Substitutions in a minibinder against a MarR-type helix-turn-helix protein

The binder covered a mostly helical surface of the target, an HTH marR-type domain-containing protein, where an alanine-rich helix lay beside charged and aliphatic side chains. All structures and binding effects described here came from prediction rather than measurement.

Target sequence: MKPSQAILASHVGLTGLPGYALRRAANAMMADLAGRLADLDLRISDSAVLQVVGEKTGMTSSEIGTILEIQRANMVPILDRLDAAGLIRREPIDRKSQAIVLTARGRDMLAEIRCVVQKFEDDLMARIPARHRPHFLPALRALMD

Starting binder sequence: MSEKMRERLKEYNVNTFFGYFDAGEYVADVVFERFKERARKKGSPNFERNAKRFGRRLYRAFIRLFRDGFDSFEALYELLLEAAEELYKEYF

Predicted starting complex, target first:
């Protein structure tokens, strides 16, 4: 038997499985978002940090990492990139800790990020047939619990 | 793929979607730095501009590989090495 025929039949059947399709869709959307943010010379993690800091001031690196589920060691290069780009600065809270704060350029970039993210979400929904759109988010929420 | 890379990859929570993507970006960063250093030692003209362009193209290759899926980080590494070899010829 030719192994390519068995492999092809298996791949065709896999796209009919909701769990496999969900993984493939998630990968495609993540790649799409990463590409849009790359046009701003940003990574998804950079964008996530800026959004969190923009919602609440006074957070430390550790607090931001906890919210985003990013380990402490992995927060360092993110914050270094954002600092080097002039998007954040570090301010003392007290003798022991520093807050991560948006600069004026950081606030301007956050506004651009919000527009990029909104257009990404709009484009994502536009790919969904209109008859399925009201059910899309509820179906996803059922799987998130 | 080196033992140092394998140890570094353990620091990513690959059971989360962000952690899995970030681990892939780390692999792409390692490939990028390896080829950037190769071009630096060669003394390629317009190095800074071409290294930046090469890096953007390699990152786009990573994005496509992530979209299509890969079997392991080792497989991703090998596929990115192949992409980097072709891009290296174009930019250096």
């Amino acid at each position: 038997m030719k192994p390519s025929q068995a492999i092809l039949a298996s791949h065709v059947g896999l796209t009919g499985l909701p769990g496999y399709a969900l993984r493939r869709a998630a990968n495609a959307m993540m790649a799409d978002l990463a590409g849009r943010l790359a046009d701003l010379d940003l990574r998804i993690s950079d964008s996530a940090v800026l959004q969190v800091v923009g919602e609440k001031t006074g957070m430390t690196s550790s607090e931001i990492g906890t919210i985003l589920e990013i380990q402490r060691a992995n927060m360092v290069p993110i914050l270094d990139r954002l600092d080097a780009a002039g998007l954040i600065r570090r301010e003392p809270i007290d003798r022991k800790s520093q807050a991560i704060v948006l600069t004026a350029r950081g606030r301007d970039m956050l506004a651009e990020i919000r527009c990029v993210v909104q257009k990404f979400e709009d484009d994502l929904m536009a790919r969904i047939p209109a008859r399925h759109r009201p059910h899309f988010l509820p179906a996803l929420r059922a799987l998130m619990d | 793929m080196s033992e140092k890379m394998r140890e570094r990859l353990k620091e990513y929570n690959v059971n989360t979607f962000f952690g899995y993507f970030d681990a892939g970006e780390y692999v792409a960063d390692v490939v990028f730095e390896r080829f950037k250093e190769r071009a630096r030692k060669k003394g390629s003209p317009n190095f800074e501009r071409n290294a930046k362009r090469f890096g953007r193209r390699l990152y786009r290759a990573f994005i496509r590989l992530f979209r299509d899926g890969f079997d392991s980080f080792e497989a991703l590494y090998e596929l990115l090495l192949e992409a980097a070899e072709e891009l290296y010829k174009e930019y250096f």

The 92-residue binder initially rested its second and third helices against the target from Ala26 to Arg43, while its first helix reached target Gln71 and Asn74. Each round modified the template, meaning the best design up to that point.

Round 1. Phe18→Ile + Phe66→Asn left predicted affinity about unchanged. The binder shifted, and its residue 18 moved from target Met30 to Ser45, Leu68 and Ile70. Binder Asn66 only grazed target Asn27, losing the former backbone hydrogen bond and packing. New contacts, including binder Phe17 against target Ile44, may have offset these losses. The template was kept.

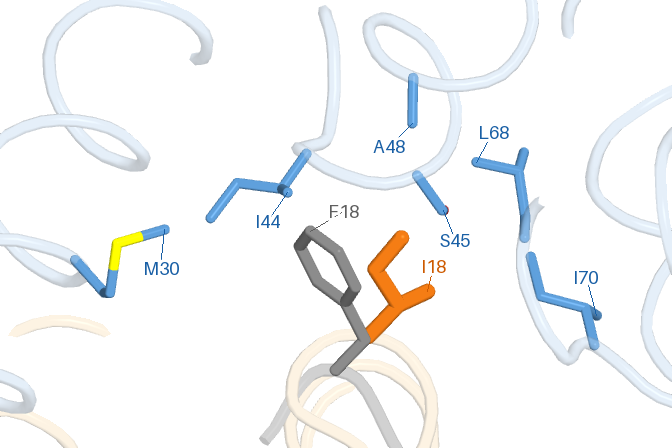
Phe18→Ile near target Met30, Ser45, Leu68 and Ile70, with the old side chain gray, the new one orange and target residues blue. Throughout, dashed lines are the polar contacts of just the one model drawn; the text follows the consensus of the predictions, so the two can differ.

Round 2. Tyr59→Lys scored far below the template. The tyrosine, in helix 3, had lain against target Ala38, and the variant could not be placed reliably. Lysine probably covered this small nonpolar site poorly and brought positive charge close to target Arg43.

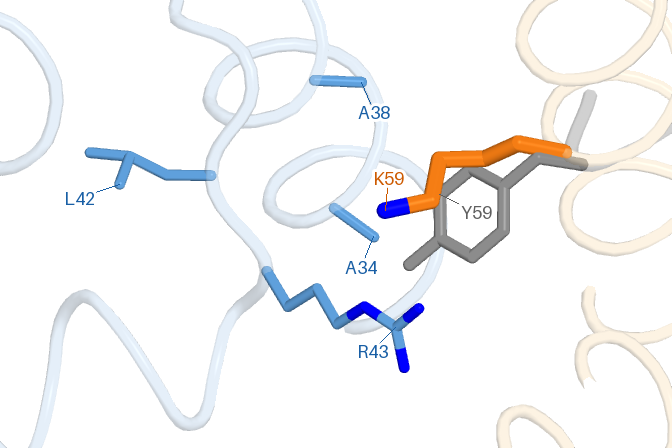
Tyr59→Lys beside target Ala34, Ala38, Leu42 and Arg43.

Round 3. With Arg8→Leu + Thr16→Arg + Arg67→Phe, predicted affinity decreased sharply. Binder Arg8 had hydrogen-bonded to target Asn74, which a leucine side chain cannot do, and binder Arg67 had covered target Ala28 and Ala31. The binder's loop residue Thr16 had lacked a stable partner. No dependable binding mode emerged, and the cause remained unresolved.

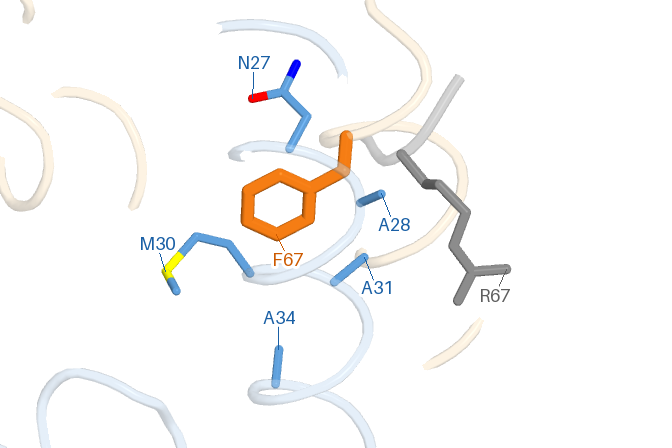
Arg67→Phe with target Asn27, Ala28 and Ala31.

Round 4. Arg8→Tyr + Arg60→Tyr + Asp68→Pro decreased predicted affinity. Binder residue 8 lost its hydrogen bond to target Asn74. Binder Tyr60 met target Ala38 and hydrogen-bonded to Asp39, replacing arginine's salt bridge to Asp39 and bond to the Gly35 backbone. These polar losses may have mattered, as may strain in helix 3 from Pro68, which hardly reached the target.

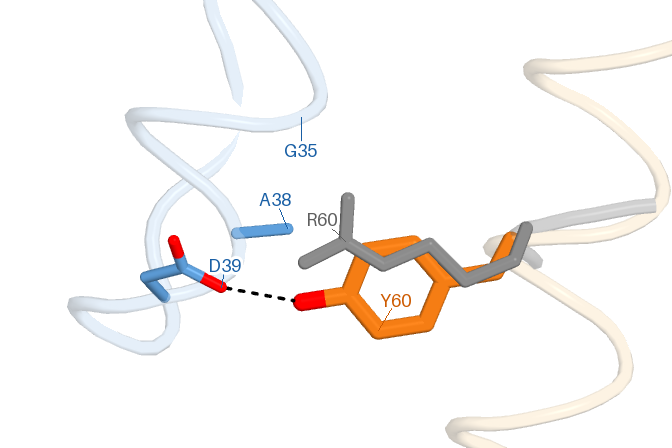
Arg60→Tyr opposite target Gly35, Ala38 and Asp39.

Round 5. Asp22→Met increased predicted affinity. The aspartate, in helix 2, had made no lasting contact, whereas methionine settled against target Ile70 and Ile78. Binder Phe18 also moved from target Met30 to Ala48, Leu68 and Ile70. A flexible nonpolar chain presumably suited this aliphatic patch better than a carboxylate. The variant became the template.

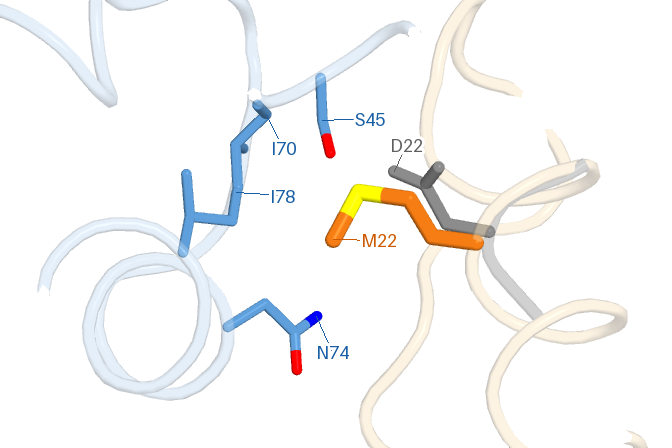
Asp22→Met near target Ser45, Ile70 and Ile78.

Round 6. Arg67→Lys + Asp71→Glu scored about level with the template and was not retained. Binder Lys67 lacked arginine's backbone hydrogen bond to target Arg24 but still covered Ala28 and Ala31, suggesting that either aliphatic stem could serve. Binder loop residue 71 exchanged marginal contact with target Gln5 for equally marginal contact with Pro3.

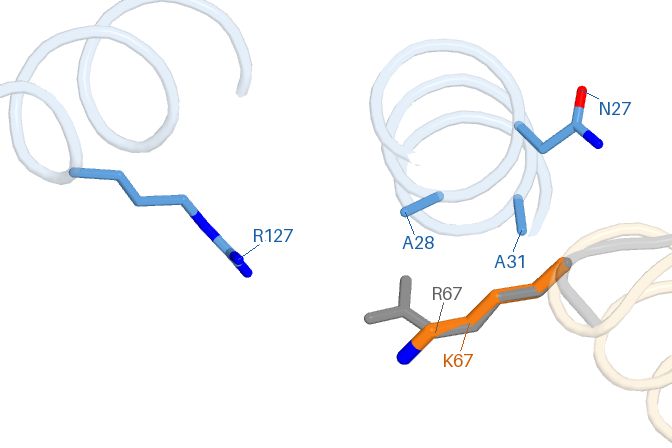
Arg67→Lys alongside target Ala28, Ala31 and Arg127.

Round 7. Glu11→Thr made little difference to predicted affinity. This helix 1 position kept its backbone hydrogen bond to target Asn74, adding a backbone bond to Gln71 and a side-chain bond to Asn74. The extra bonds brought no evident benefit, and the template stood.

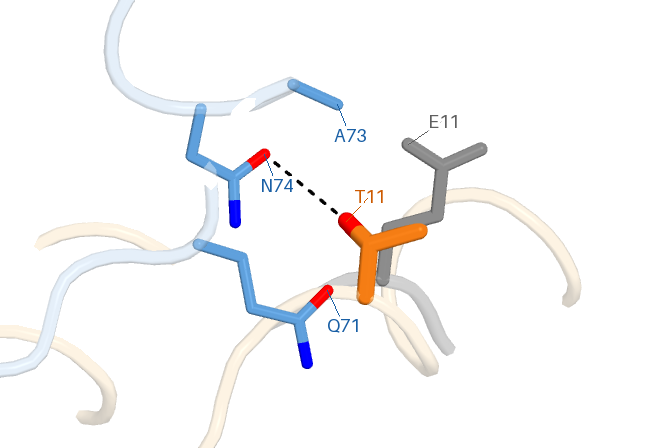
Glu11→Thr with target Gln71, Ala73 and Asn74.

Round 8. Phe17→Pro + Tyr20→Glu + Glu78→Asp scored above the template and replaced it. In helix 2, Glu20 formed a salt bridge with target Arg23, which tyrosine had only brushed, while Pro17 retained little of phenylalanine's packing against target Met30. Residue 78, in binder helix 4, stayed out of contact. Elsewhere, binder Tyr59 met target Arg43, and binder Phe66 gained a backbone hydrogen bond to target Asn27. The new charge pair was a plausible contributor but was not tested alone.

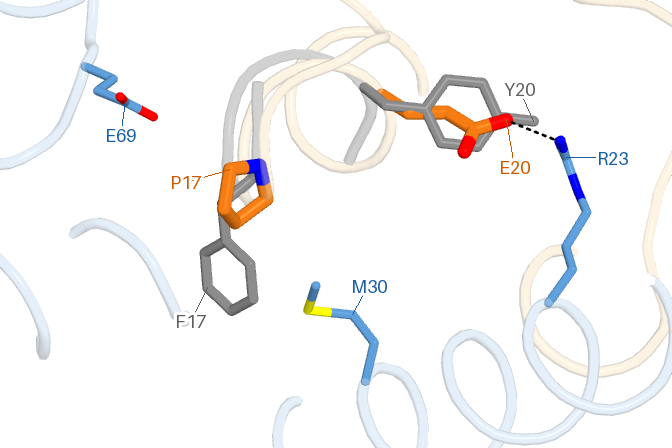
Phe17→Pro + Tyr20→Glu near target Arg23, Met30 and Glu69.

Round 9. A large decrease in predicted affinity followed Arg8→Lys + Asp29→Asn. Binder Lys8 preserved the hydrogen bond to target Asn74, but neutral Asn29 in helix 2 lost the salt bridge to target Arg43. The missing charge seemed the likelier cause, and new packing of binder Phe21 against target Ile44 did not compensate.

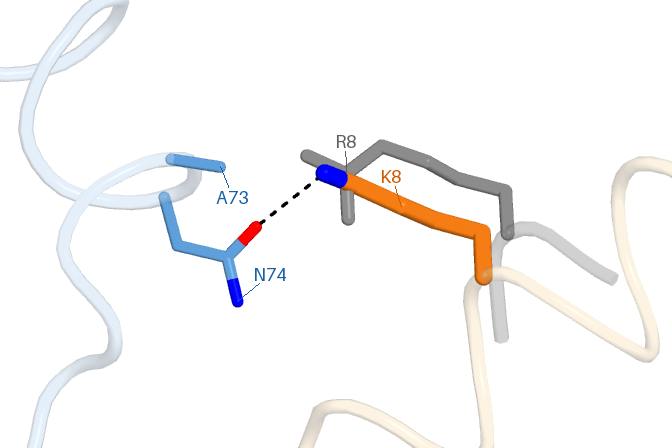
Arg8→Lys beside target Ala73 and Asn74.

Round 10. Glu11→Lys + Glu20→Asp + Met22→Ser scored below the template. Binder residue 11 kept a backbone hydrogen bond to target Gln71. However, binder Asp20 no longer paired with target Arg23, and binder Ser22 lost contact with target Ile70 and Ile78, probably because both side chains were too short. The contacts gained by binder Tyr59 and Phe66 in round 8 also disappeared.

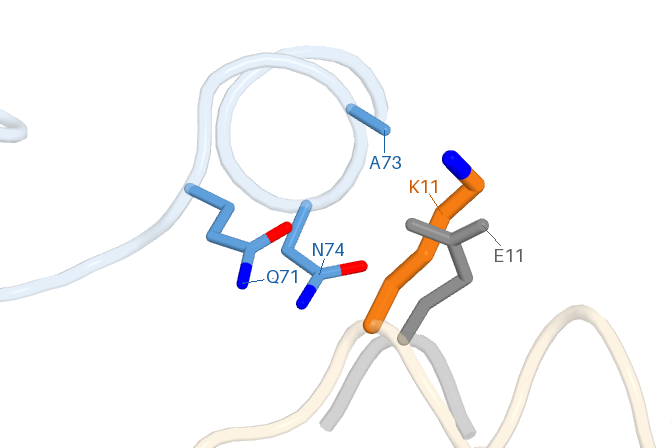
Glu11→Lys next to target Gln71, Ala73 and Asn74.

Round 11. For Glu20→Tyr + Ala51→Val + Asp71→Glu, predicted affinity decreased. Restoring tyrosine removed the salt bridge to target Arg23, and binder Phe66 lost its backbone bond to target Asn27. Binder residue 51, in helix 3, remained off the interface, and binder Glu71 merely skimmed target Gln5. The result supported a role for Glu20, although valine might have disturbed the binder's fold.

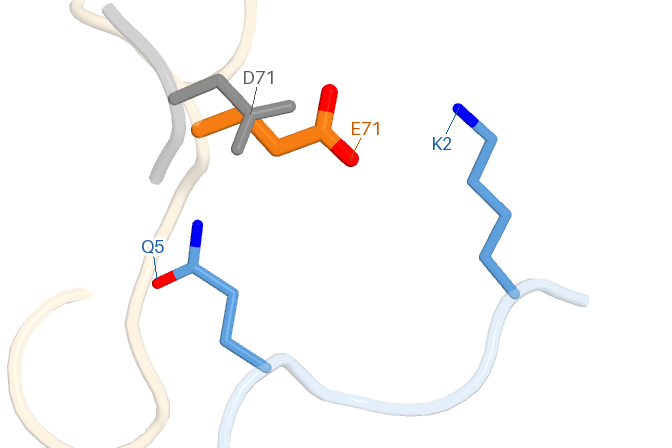
Asp71→Glu near target Lys2 and Gln5.

Round 12. Phe18→Ile + Tyr59→His + Asp68→Tyr scored roughly even with the template, which was kept. Binder Ile18 held target Ile70 but released Ile44, Ala48 and Leu68. Binder His59 left target Ala38 and only grazed Arg43, while binder Arg60 lost its bond to target Gly35. Binder Tyr68 may have compensated by lying against target Met1 and forming a backbone hydrogen bond to Arg24, which aspartate had scarcely reached.

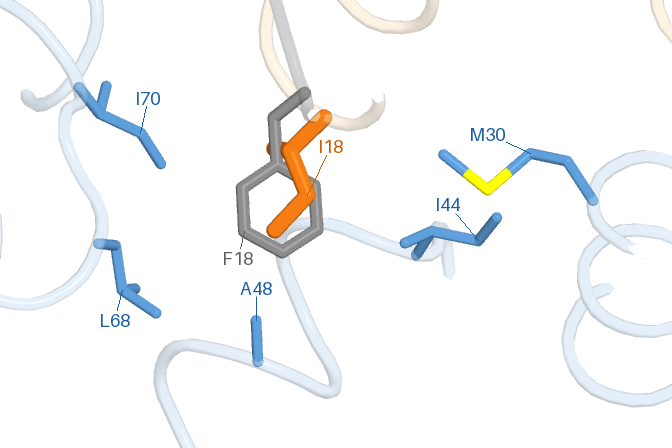
Phe18→Ile among target Ile44, Ala48, Leu68 and Ile70.

Round 13. Pro17→Trp + Phe21→Ala + Glu25→Trp greatly decreased predicted affinity. Binder Phe21 had covered target Met30 and Ala34, whereas its helix 2 neighbors Pro17 and Glu25 had made only glancing contacts. Removing the ring and flanking its site with bulky tryptophans may have spoiled the fit, but no reliable complex was available to check this.

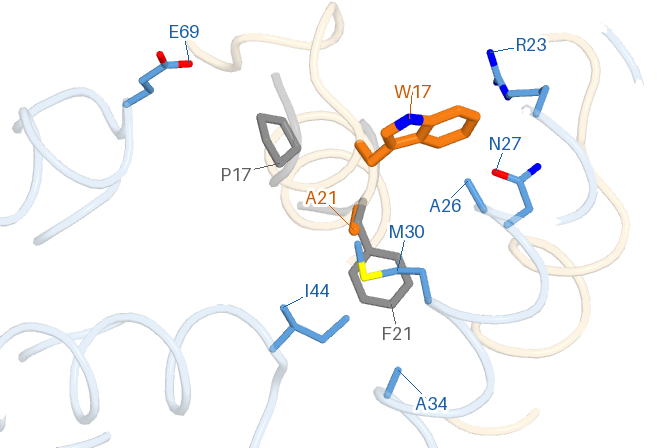
Pro17→Trp + Phe21→Ala with target Met30, Ala34, Ile44 and Glu69.

Round 14. Phe18→Leu + Phe62→Tyr increased predicted affinity, and both substitutions were carried forward. Binder Leu18 kept contact with target Ile44 and Ile70 while giving up Ala48 and Leu68, and binder Phe21 now reached target Ile44. Binder residue 62, in helix 3, had no persistent target contact in either form. Leucine may have let helix 2 seat better, although an indirect effect of Tyr62 could not be excluded.

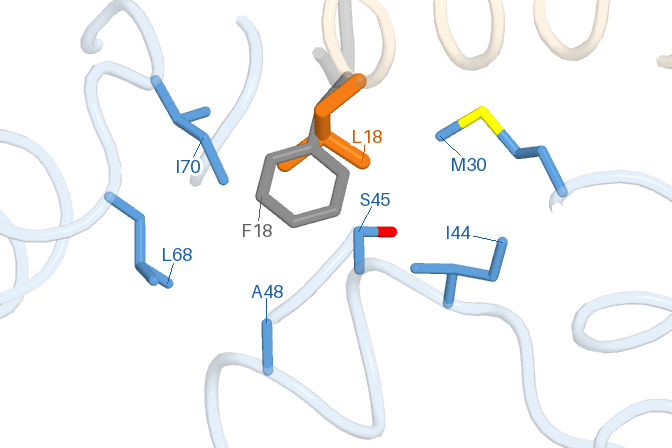
Phe18→Leu facing target Ile44, Ala48, Leu68 and Ile70.

Round 15. Thr16→Arg + Leu18→Val scored below the template. Binder Arg16 turned a faint contact with target Glu69 into a salt bridge. Binder Val18, however, lost target Ile44 and Ile70 and only brushed Met30, against which binder Pro17 also ceased to pack. Valine was probably too short for the nonpolar patch.

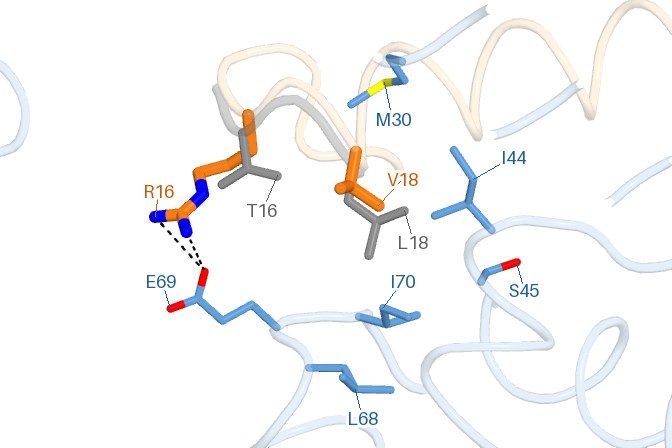
Thr16→Arg + Leu18→Val near target Met30, Ile44, Glu69 and Ile70.

Round 16. Glu11→Asn + Glu25→Asp + Ile63→Leu scored far below the template. Binder Asn11 maintained the backbone bond to target Asn74, but the shorter Asp25 largely withdrew from target Arg43. In helix 3, Leu63 kept target Ala34 but lost Ala31, and binder Arg67 lost Ala31 too. Such a large effect from conservative changes suggested that side-chain reach or branching mattered here.

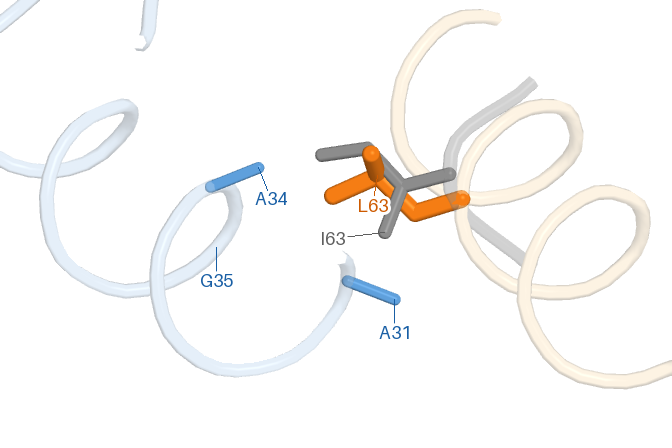
Ile63→Leu opposite target Ala31, Ala34 and Gly35.

Round 17. Glu11→Phe + Leu18→Pro + Phe21→Tyr brought a decrease in predicted affinity. Binder Phe11 added packing against target Ala73 and a backbone bond to Gln71. Binder Pro18 lost target Ile44 and Ile70, and binder Tyr21 kept target Met30 but not Ala34 or Ile44. Binder Met22 and Glu25 also parted from target Ser45 and Arg43, respectively, suggesting that helix 2 had loosened.

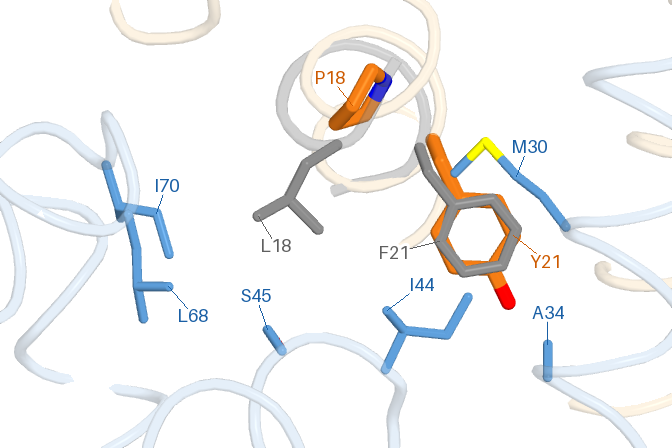
Leu18→Pro + Phe21→Tyr beside target Met30, Ala34, Ile44 and Ile70.

The best design overall was that of round 14, which scored far above the starting binder and had a confidently predicted interface. It carried Phe17→Pro + Phe18→Leu + Tyr20→Glu + Asp22→Met + Phe62→Tyr + Glu78→Asp.

Final binder sequence: MSEKMRERLKEYNVNTPLGEFMAGEYVADVVFERFKERARKKGSPNFERNAKRFGRRLYRAYIRLFRDGFDSFEALYDLLLEAAEELYKEYF

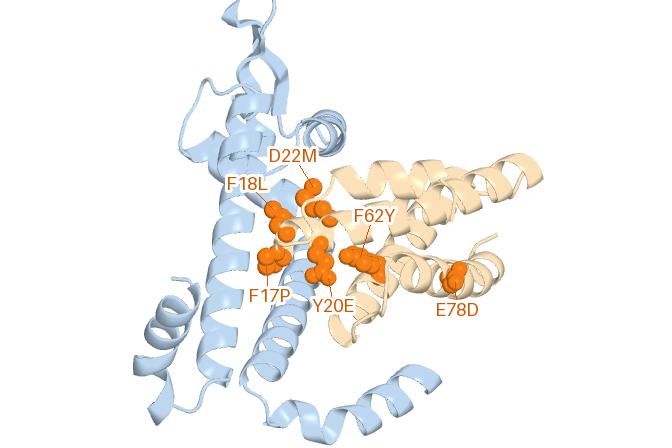
The whole final complex, with the target pale blue, the binder pale orange and side chains that differ from the start as orange spheres.

The predictions favored a nonpolar face on binder helix 2, with Leu18, Phe21 and Met22 covering target Met30, Ile44, Ile70 and Ile78; only methionine's benefit was shown in isolation. On helix 3, they favored Tyr59, Ile63 and a long-stemmed arginine or lysine at 67 over the target's alanines. Around this core, the preferred designs paired binder Asp29 with target Arg43 and binder Arg60 with target Asp39, offered a glutamate at 20 long enough to reach target Arg23, and kept binder Arg8 bonded to target Asn74. Binder Arg56 paired with target Asp41 but was never varied, while binder position 11 bonded through the backbone and tolerated threonine.

The predictions most clearly disfavored lysine at binder position 59. With less certainty, because the substitutions came in groups, they also argued against valine or proline at 18, alanine or tyrosine at 21, serine at 22, shorter acids at 20 and 25, loss of charge at 29 or 60, and leucine at 63.